# Editing a nanobody against an ABM domain-containing protein

Target, an ABM domain-containing protein from a Gammaproteobacteria bacterium: MIIVNAKLETNSSNISKIKSEVELIEKETLLEEGCQDYAFSVELNNPNVIRITEKWDNQKALEAHFTTPHMIRFQSVLSDNPVDKITAFFYEAKEVSPQGLDMEAFE

Starting nanobody binder, numbered sequentially along the chain: QVQLVESGGGLVQPRGSLRLSCAASGFTGTIFRTSWYRQAPGKEREMVSTISWNSRDINYSDSVKGRFTISRDNAKNTVYLHMNSLKPEDTAVYYCNAGYDLLFPWGQGTQVTVSS

Modelled complex:
């Protein structure tokens, strides 16, 4: 399972310009095979910061995502409306249960 | 602004070596996939090599296999192209790009010239 945590630092004018395209990319991405979660959020205490949370079955699903028409279109929108800074990290992860989280094997 | 910056080009003799660097600015973290391209005068831009974020998926064009090596330094957020056994045919402007991430515009490139 791949987890993506990304952050876009920008401004309110940029956010207004891209907001409808964010709604479209979220809807279309959630229909992709292997997409478990995909959401853009604005920080409650810093509304010029967008957080992006993604959850993918595997690396192959995420690679396919970057070649989709909706991702290519969204990247063009961001190229025309650039943000100030991007932060992105990728994690290979296994989902765990808090009640079952002990020293036993996770098999 | 978010950008990729190429460097390390120059004039080199045949069979010589160069190391090109691709550094990200305005970005923190890991780029999902970085690719090197080149464009010779009068030719279209062609892919040379590509590397995934975890360095597990690496590819080379047939024209450079065995001579060029792509690598990643995560601490410096930099991708390298180590070019060995250079030929006059390798003369081109070399560009790096985030192949699956179009948030990075094309940079200025770095000129590599192999004199005959």
């Amino acid at each position: 399972m791949i987890i993506v945590n990304a952050k876009l630092e920008t401004n309110s004018s940029n956010i207004s310009k891209i907001k409808s395209e964010v709604e479209l990319i979220e809807k279309e991405t959630l229909l992709e095979e292997g997409c478990q979660d995909y959401a853009f959020s604005v920080e409650l205490n810093n509304p010029n910061v967008i957080r992006i949370t993604e959850k993918w079955d595997n690396q192959k699903a995420l690679e396919a995502h970057f070649t989709t028409p909706h991702m290519i279109r969204f990247q063009s929108v961001l190229s025309d409306n650039p943000v100030d800074k991007i932060t992105a990290f990728f994690y290979e992860a296994k989902e765990v249960s808090p009640q079952g989280l002990d020293m036993e094997a996770f098999e | 602004q978010v950008q990729l910056v190429e460097s390390g080009g120059g004039l080199v003799q045949p069979r010589g070596s160069l190391r090109l660097s691709c550094a990200a600015s305005g970005f923190t973290g890991t780029i999902f996939r970085t690719s090197w391209y080149r464009q010779a005068p009068g030719k279209e831009r062609e892919m040379v090599s590509t590397i995934s974020w975890n360095s597990r998926d690496i590819n080379y064009s047939d024209s450079v296999k065995g001579r060029f090596t792509i690598s990643r330094d995560n601490a410096k957020n930099t991708v390298y192209l180590h070019m060995n056994s250079l030929k006059p045919e390798d003369t081109a402007v070399y560009y790096c790009n985030a192949g699956y991430d179009l948030l990075f515009p094309w940079g200025q490139g770095t000129q590599v010239t192999v004199s005959s």

Nothing here is measured; every structure and every effect on binding is predicted.

## Trial 1: F27N + G29R + Y100D

Q: Would the F27N + G29R + Y100D variant be expected to bind more weakly or more strongly than the starting design?

A: Much more weakly, most likely, and no reliable pose emerges. In the starting binder, Phe27 of CDR1 rests against target Ile86 and Ala88, while Gly29 skims Ala88 and Phe89. Tyr100 of CDR3 meets target Phe66 and Thr67. Trading aromatic rings for small polar groups and crowding a glycine site could each hurt, but the effects cannot be separated. The starting design remains the incumbent, the best so far.

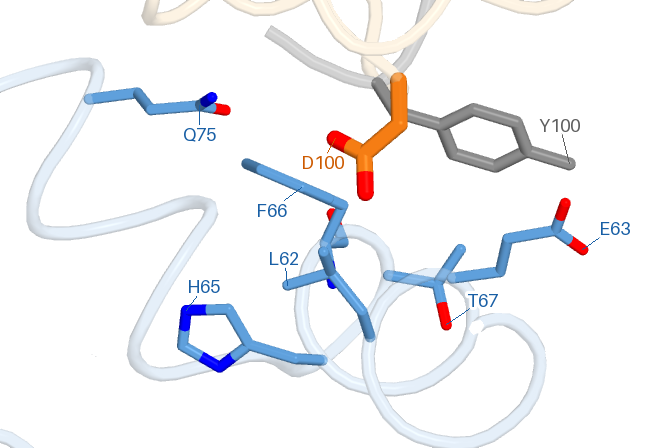
Y100D laid onto the earlier pose near target Phe66, Thr67 and Gln75, with the old side chain gray, the new one orange and target residues blue. In every panel, a dashed line is a polar contact in that particular model; the text counts only contacts that most of the models share.

## Trial 2: Y100F + D101V + F104I

Q: Is Y100F + D101V + F104I predicted to leave binding better or worse than the incumbent's?

A: Better, and all three edits carry forward. The pose shifts. Binder residue 100 leaves target Phe66 and Thr67 for Ile86 and Ala88. Where Asp101 only grazed target Gln75, Val101 meets Ala6 and Ala88. Ile104 engages target Phe66, Met71 and Gln75, whereas Phe104 had no lasting contact.

The binder's Leu102 now reaches target Leu8, Phe40 and Ile52, while its Val2, Gly26 and Phe27 release Ile86. A more hydrophobic CDR3 seems to settle deeper among the target's nonpolar side chains, though no single edit can be credited.

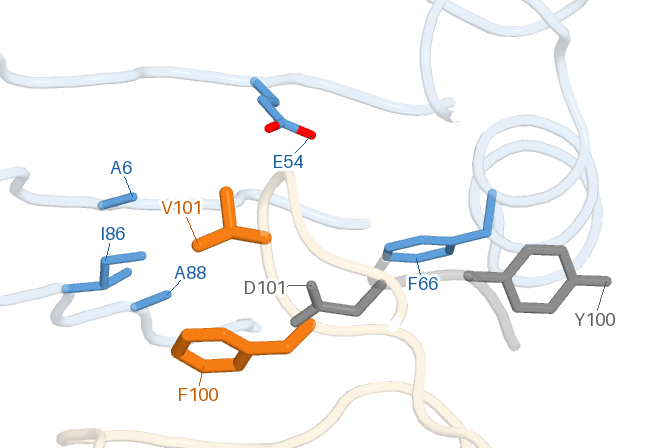
Y100F and D101V near target Ala6, Phe66, Ile86 and Ala88, with the old binder laid onto the new pose.

## Trial 3: T28L

Q: What does T28L do to the binder's predicted affinity?

A: Lowers it sharply, leaving no dependable pose. Thr28 in CDR1 makes backbone hydrogen bonds with target Ile86 and Ala88 and lies against Thr87 and Phe89. Leucine could in principle make the same backbone bonds, so its wholly nonpolar side chain may be what suits this strand edge poorly. The incumbent stays.

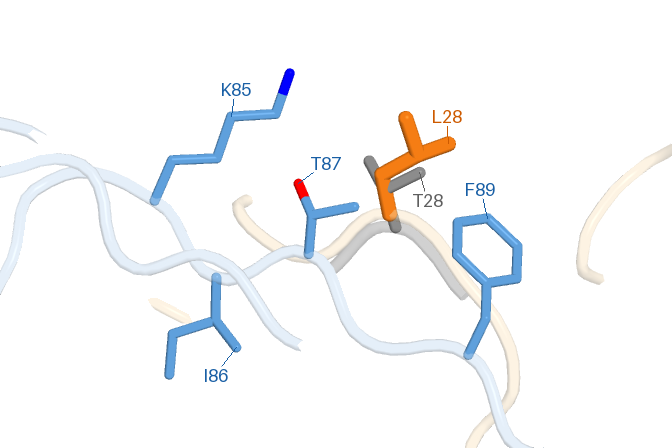
T28L beside target Lys85, Ile86, Thr87 and Phe89.

## Trial 4: V101F

Q: Is the V101F variant modelled as a weaker or stronger partner?

A: Weaker, it appears, so Val101 stays. The ring keeps valine's contacts with target Ala6 and Ala88 and adds Val4 and Ile52. However, binder Leu102 loses target Phe40, and binder Thr28 loses its backbone bond to Ile86. The new contacts seem to come at the expense of the surrounding fit.

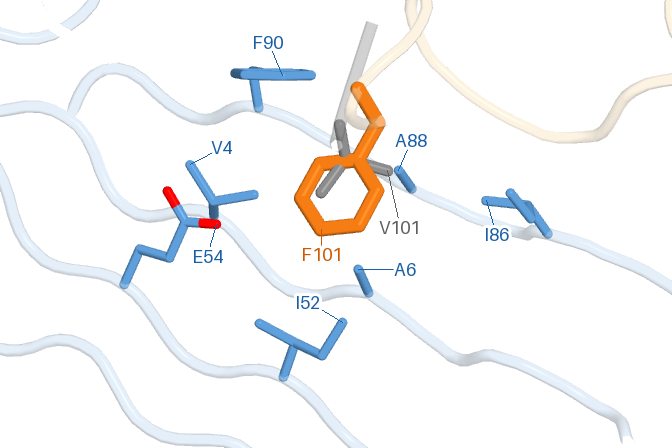
V101F among target Val4, Ala6, Ile52 and Ala88.

## Trial 5: L102Q

Q: Would the L102Q variant be expected to bind more weakly or more strongly than the incumbent?

A: Far more weakly, most likely. Leu102 in CDR3 sits among target Leu8, Phe40, Ile52, Phe74 and Leu78, while glutamine merely brushes Gln75 and Ser79. The pose shifts, and binder Phe100 and Val101 lose target Ile86 and Ala6, respectively. An amide probably finds too little to hydrogen-bond with in this oily pocket. Leucine is retained.

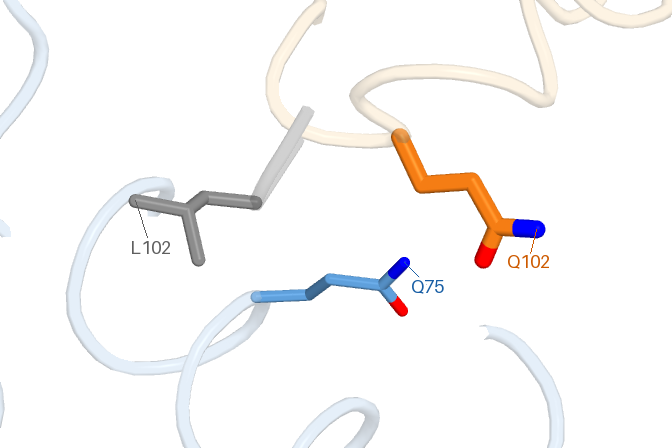
L102Q near target Gln75, with the old binder laid onto the new pose.

## Trial 6: T28Q + D57L + I104R

Q: Does T28Q + D57L + I104R leave predicted binding better or worse?

A: Much worse, and the incumbent stands. Binder Gln28 preserves the backbone bonds to the target strand but loses Phe89. In CDR2, Leu57 removes Asp57's like-charge encounter with target Glu63 yet makes little contact itself. Arg104 hydrogen-bonds to the backbone of target Phe66 but gives up isoleucine's nonpolar contacts with Phe66 and Met71. That exchange may be costly, although it is not tested alone.

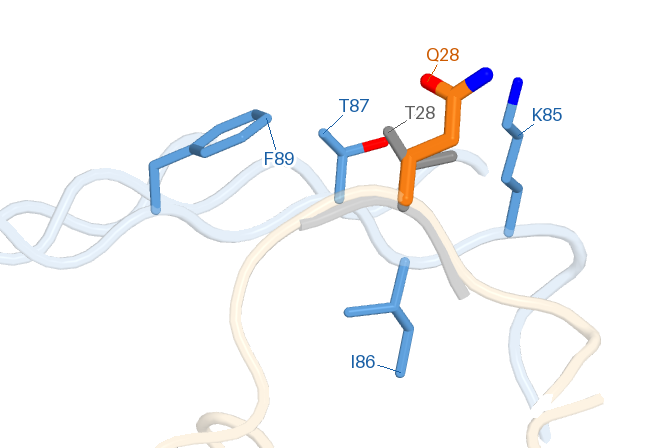
T28Q beside target Lys85, Ile86, Thr87 and Phe89.

## Trial 7: F32Y

Q: What is F32Y predicted to do to affinity?

A: Lower it, so Phe32 stays. Either ring at this CDR1 position lies against target Gln59, Leu62, Glu63, Phe66 and Phe90. Elsewhere, binder Arg56 loses its salt bridge to target Glu92. The added hydroxyl may be awkward to bury, but the unchanged local contacts offer no clear explanation.

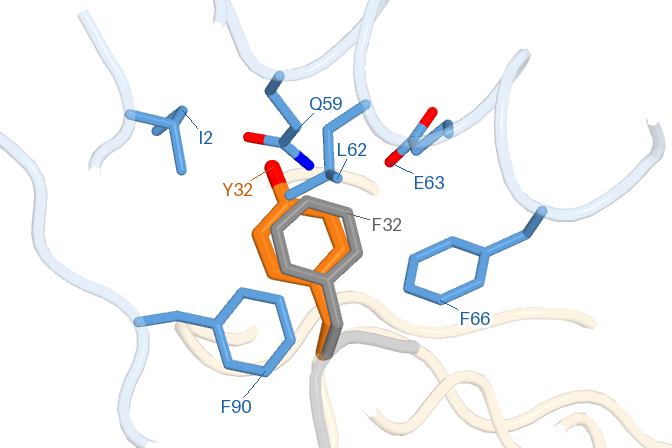
F32Y among target Gln59, Leu62, Glu63, Phe66 and Phe90.

## Trial 8: V101L

Q: Is the V101L variant a weaker or stronger partner in the predictions?

A: Much weaker, it appears, and valine is kept. Binder Val101 fits against target Ala6 and Ala88, whereas leucine makes only glancing contacts. Binder Leu102 also loses target Ile52, and Ile104 loses Met71 and its backbone hydrogen bond to Gln75. Since the larger phenylalanine costs less, shape probably matters more here than bulk alone.

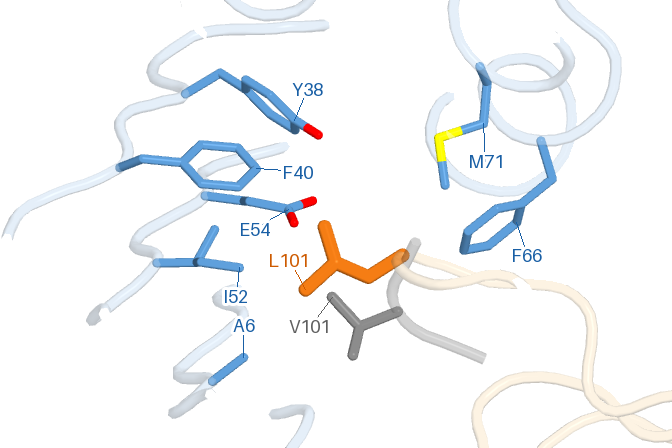
V101L near target Ala6, Ile52, Glu54, Phe66 and Met71.

## Trial 9: S52T

Q: Would the S52T variant be expected to bind more weakly or more strongly than the incumbent?

A: More strongly, most likely, and Thr52 joins the incumbent. Ser52 in CDR2 hydrogen-bonds to target Gln59, while threonine only skims Gln59 and Glu63. Binder Ile104 also loosens against target Gln75. The contacts do not explain the gain; threonine's branched side chain might steady the loop.

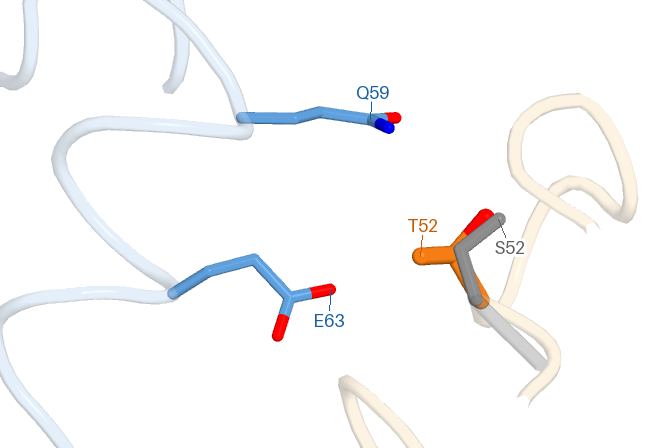
S52T near target Gln59 and Glu63.

## Trial 10: D57Y + V101A + I104D

Q: Is binding predicted to be better or worse after D57Y + V101A + I104D?

A: Far worse, so none is kept. Binder Tyr57 removes the like charge near target Glu63 but hardly engages. Ala101 lacks valine's hold on target Ala6 and Ala88, and Asp104 surrenders isoleucine's fit against Phe66 and Met71 and its bond to Gln75. Lost nonpolar contact in CDR3 is a plausible cause, though the edits are not separated.

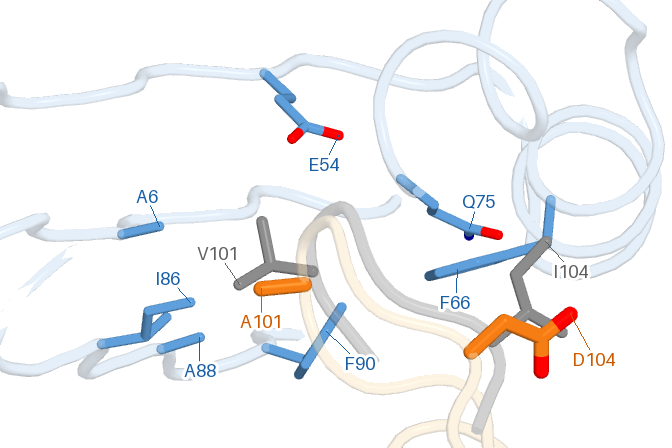
V101A and I104D near target Ala6, Phe66, Gln75 and Ala88.

## Trial 11: L102T

Q: What does L102T do to the computed affinity?

A: Lowers it steeply, with no trustworthy pose. Threonine is shorter and more polar than the binder's leucine, and probably cannot fill the pocket lined by target Leu8, Phe40, Ile52, Phe74 and Leu78. Together with L102Q, this suggests that the site needs a sizeable hydrophobic side chain. Leu102 stays.

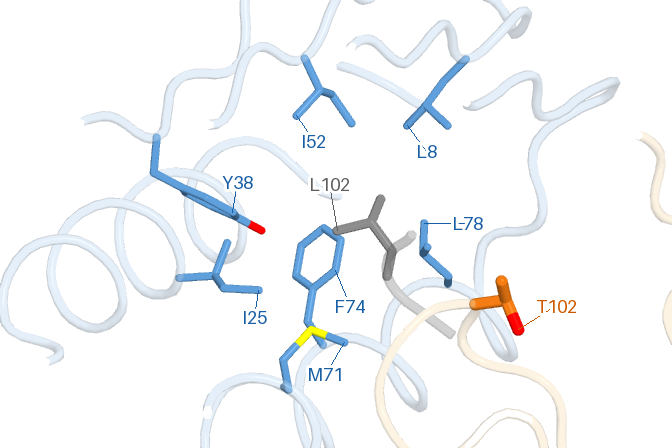
L102T laid onto the earlier pose among target Leu8, Ile52, Phe74 and Leu78.

## Trial 12: G99E

Q: Is the G99E variant predicted to be a weaker or stronger partner?

A: Stronger, it appears, and it becomes the incumbent. Gly99 in CDR3 scarcely reaches target Phe66, whereas glutamate lies against it. Binder Arg33 gains a hydrogen bond to the backbone of target Glu63, Thr52 gains one to Gln59, and Asn54 one to Glu92, although Val101 loses Ala6. Glu99 shows no salt bridge to the target, so the benefit may come from better seating of the loops.

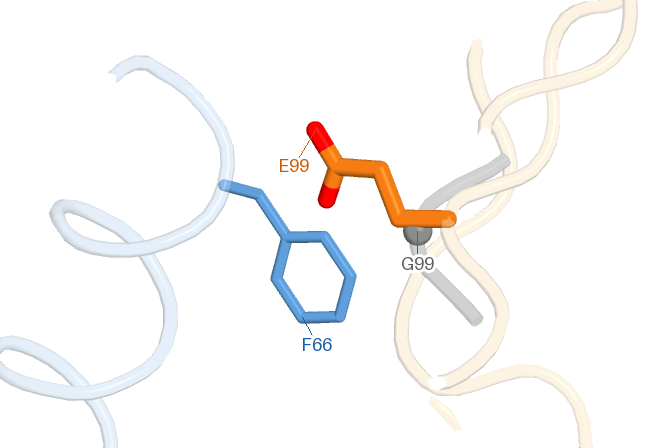
G99E beside target Phe66.

## Trial 13: G29L

Q: Would the G29L variant be expected to bind more weakly or more strongly than the incumbent?

A: Much more weakly, most likely, and no convincing pose is found. Binder Gly29 makes only light contact with target Ala88 and Phe89, but it lies between Thr28 and Thr30, whose backbones bond to that strand. Glycine's small size or backbone freedom may permit this pairing, which also fits the trial containing G29R. Glycine remains.

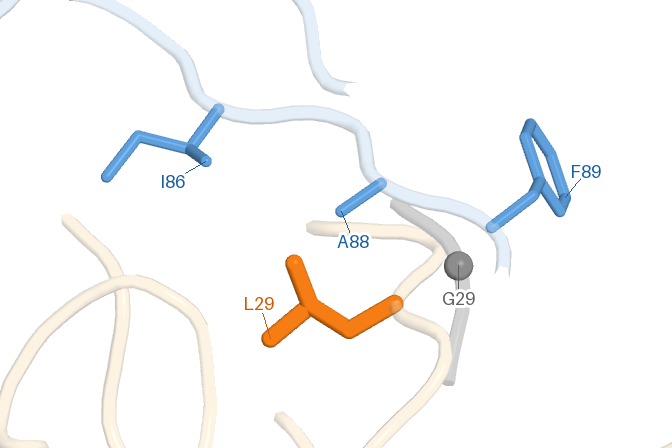
G29L near target Ile86, Ala88 and Phe89.

## Trial 14: R33H + F100W + L103G

Q: Does R33H + F100W + L103G leave modelled binding better or worse?

A: Much worse, and the incumbent holds. In CDR1, His33 loses arginine's salt bridge and hydrogen bond to target Glu63. In CDR3, Trp100 keeps target Ile86 but loses Ala88, and Gly103 gives up leucine's contacts with Leu78 and Ile86. Each edit removes a plausible support, so the blame cannot be assigned.

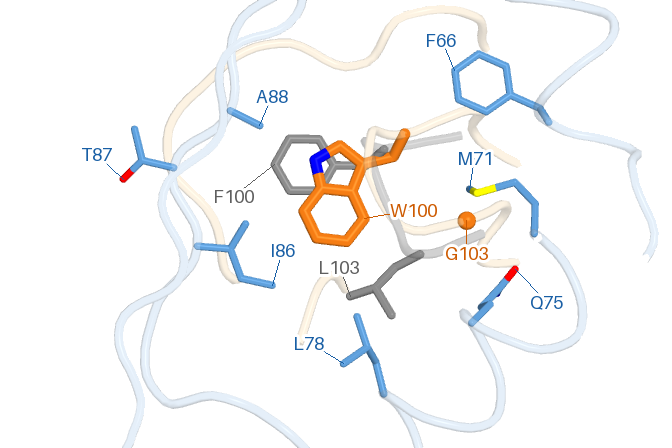
F100W and L103G near target Leu78, Ile86 and Ala88.

## Trial 15: T28E + F100Y + V101A

Q: What is the predicted effect of T28E + F100Y + V101A on affinity?

A: It falls greatly, so the incumbent stays. Binder Glu28 gains a salt bridge to target Lys85 but loses threonine's backbone bond to Ile86. Tyr100 keeps the ring contacts and adds a hydrogen bond to the backbone of target Ile86, while Ala101 loses valine's fit against Ala88. Binder Trp53 also releases target Phe90. The new polar bonds apparently fail to offset these losses.

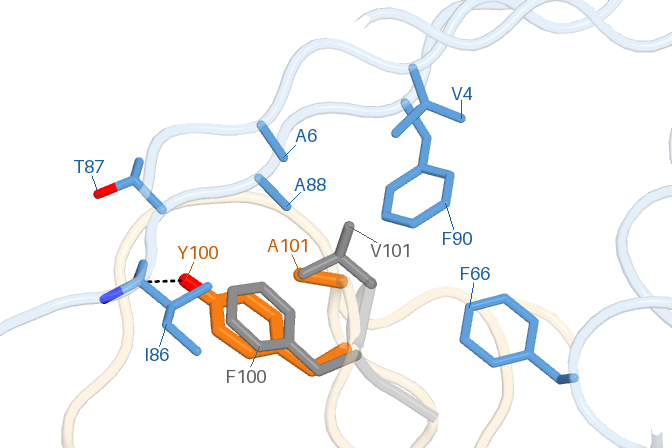
V101A and F100Y near target Ile86, Thr87, Ala88 and Phe90.

## Trial 16: N54D + E99Y + F100Y

Q: Is the N54D + E99Y + F100Y variant computed to be a weaker or stronger partner?

A: Far weaker, it appears, and nothing carries forward. In CDR2, Asp54 loses asparagine's hydrogen bonds to target Gln59 and Glu92, perhaps because Glu92 repels it. Binder Tyr99 meets target Phe66 as glutamate does, and Tyr100 adds hydrogen bonds to the backbone of Ile86 and Ala88. Binder Arg33 and Thr52 lose their hydrogen bonds to target Glu63 and Gln59. The polar network frays, but the responsible edit is unknown.

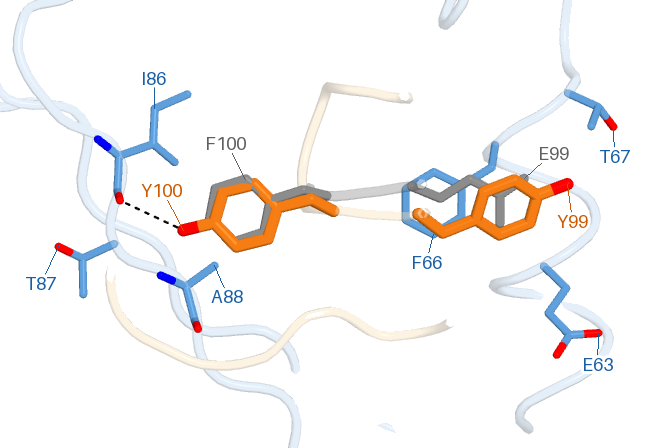
F100Y and E99Y near target Phe66, Ile86 and Ala88.

## Trial 17: T28E

Q: Would the T28E variant be expected to bind more weakly or more strongly than the incumbent?

A: Probably neither; they are roughly equal, and Thr28 stays. Glutamate preserves the binder's backbone bonds to target Ile86 and Ala88 and its contact with Thr87, and adds a salt bridge to Lys85. Water may compete with that bridge, leaving little net gain. This suggests that the loss in trial 15 involves F100Y, V101A or the combination, and that size alone does not explain the T28L result.

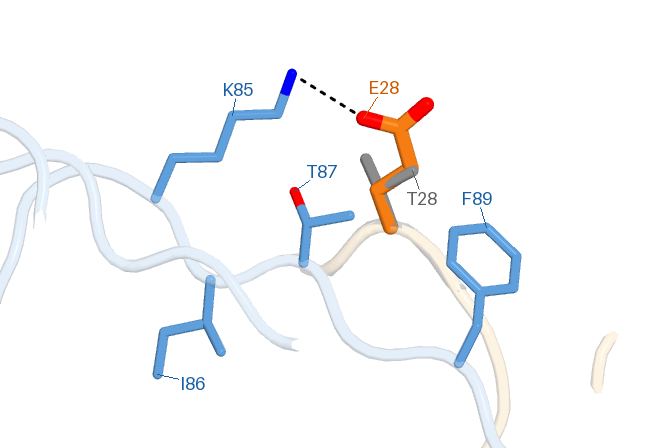
T28E beside target Lys85, Ile86, Thr87 and Phe89.

## The best design and what the target favors

The best design carries S52T + G99E + Y100F + D101V + F104I. It is predicted to bind far better than the starting design, with a confidently modelled interface.

Its sequence: QVQLVESGGGLVQPRGSLRLSCAASGFTGTIFRTSWYRQAPGKEREMVSTITWNSRDINYSDSVKGRFTISRDNAKNTVYLHMNSLKPEDTAVYYCNAEFVLLIPWGQGTQVTVSS

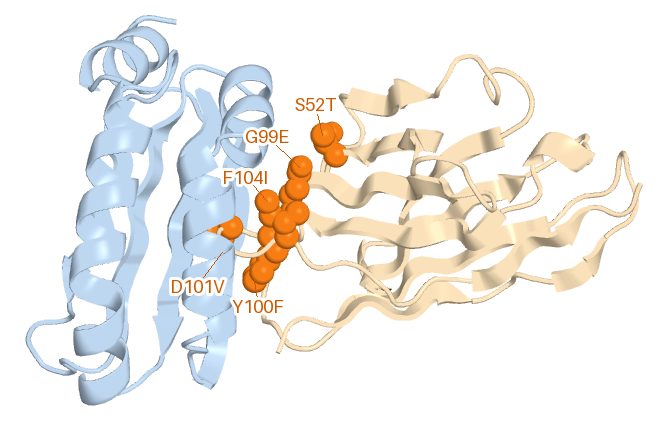
The whole final complex, with the target pale blue, the binder pale orange and side chains that differ from the start as orange spheres.

The predictions favor a hydrophobic CDR3 tip, with Leu102 filling the target pocket of Leu8, Phe40, Ile52, Phe74 and Leu78 and a compact valine at 101 against target Ala88. Binder Phe100, Leu103 and Ile104 cover the nearby nonpolar surface, though none is tested alone. Just before them, glutamate at 99 is preferred to glycine, beside target Phe66.

In CDR1, they favor backbone pairing with target Ile86 and Ala88, with threonine or glutamate at binder position 28, glycine at 29 and phenylalanine at 32. In CDR2, threonine is preferred to serine at 52. The best design also pairs binder Arg33 with target Glu63, and binder Asn54 and Arg56 with target Glu92, while Trp53 rests against target Phe90.

The predictions argue against polar residues at binder position 102, leucine or phenylalanine at 101, leucine at 28 or 29, and tyrosine at 32. For this target, they favor preserving the hydrophobic fit and strand pairing over simply adding polar bonds.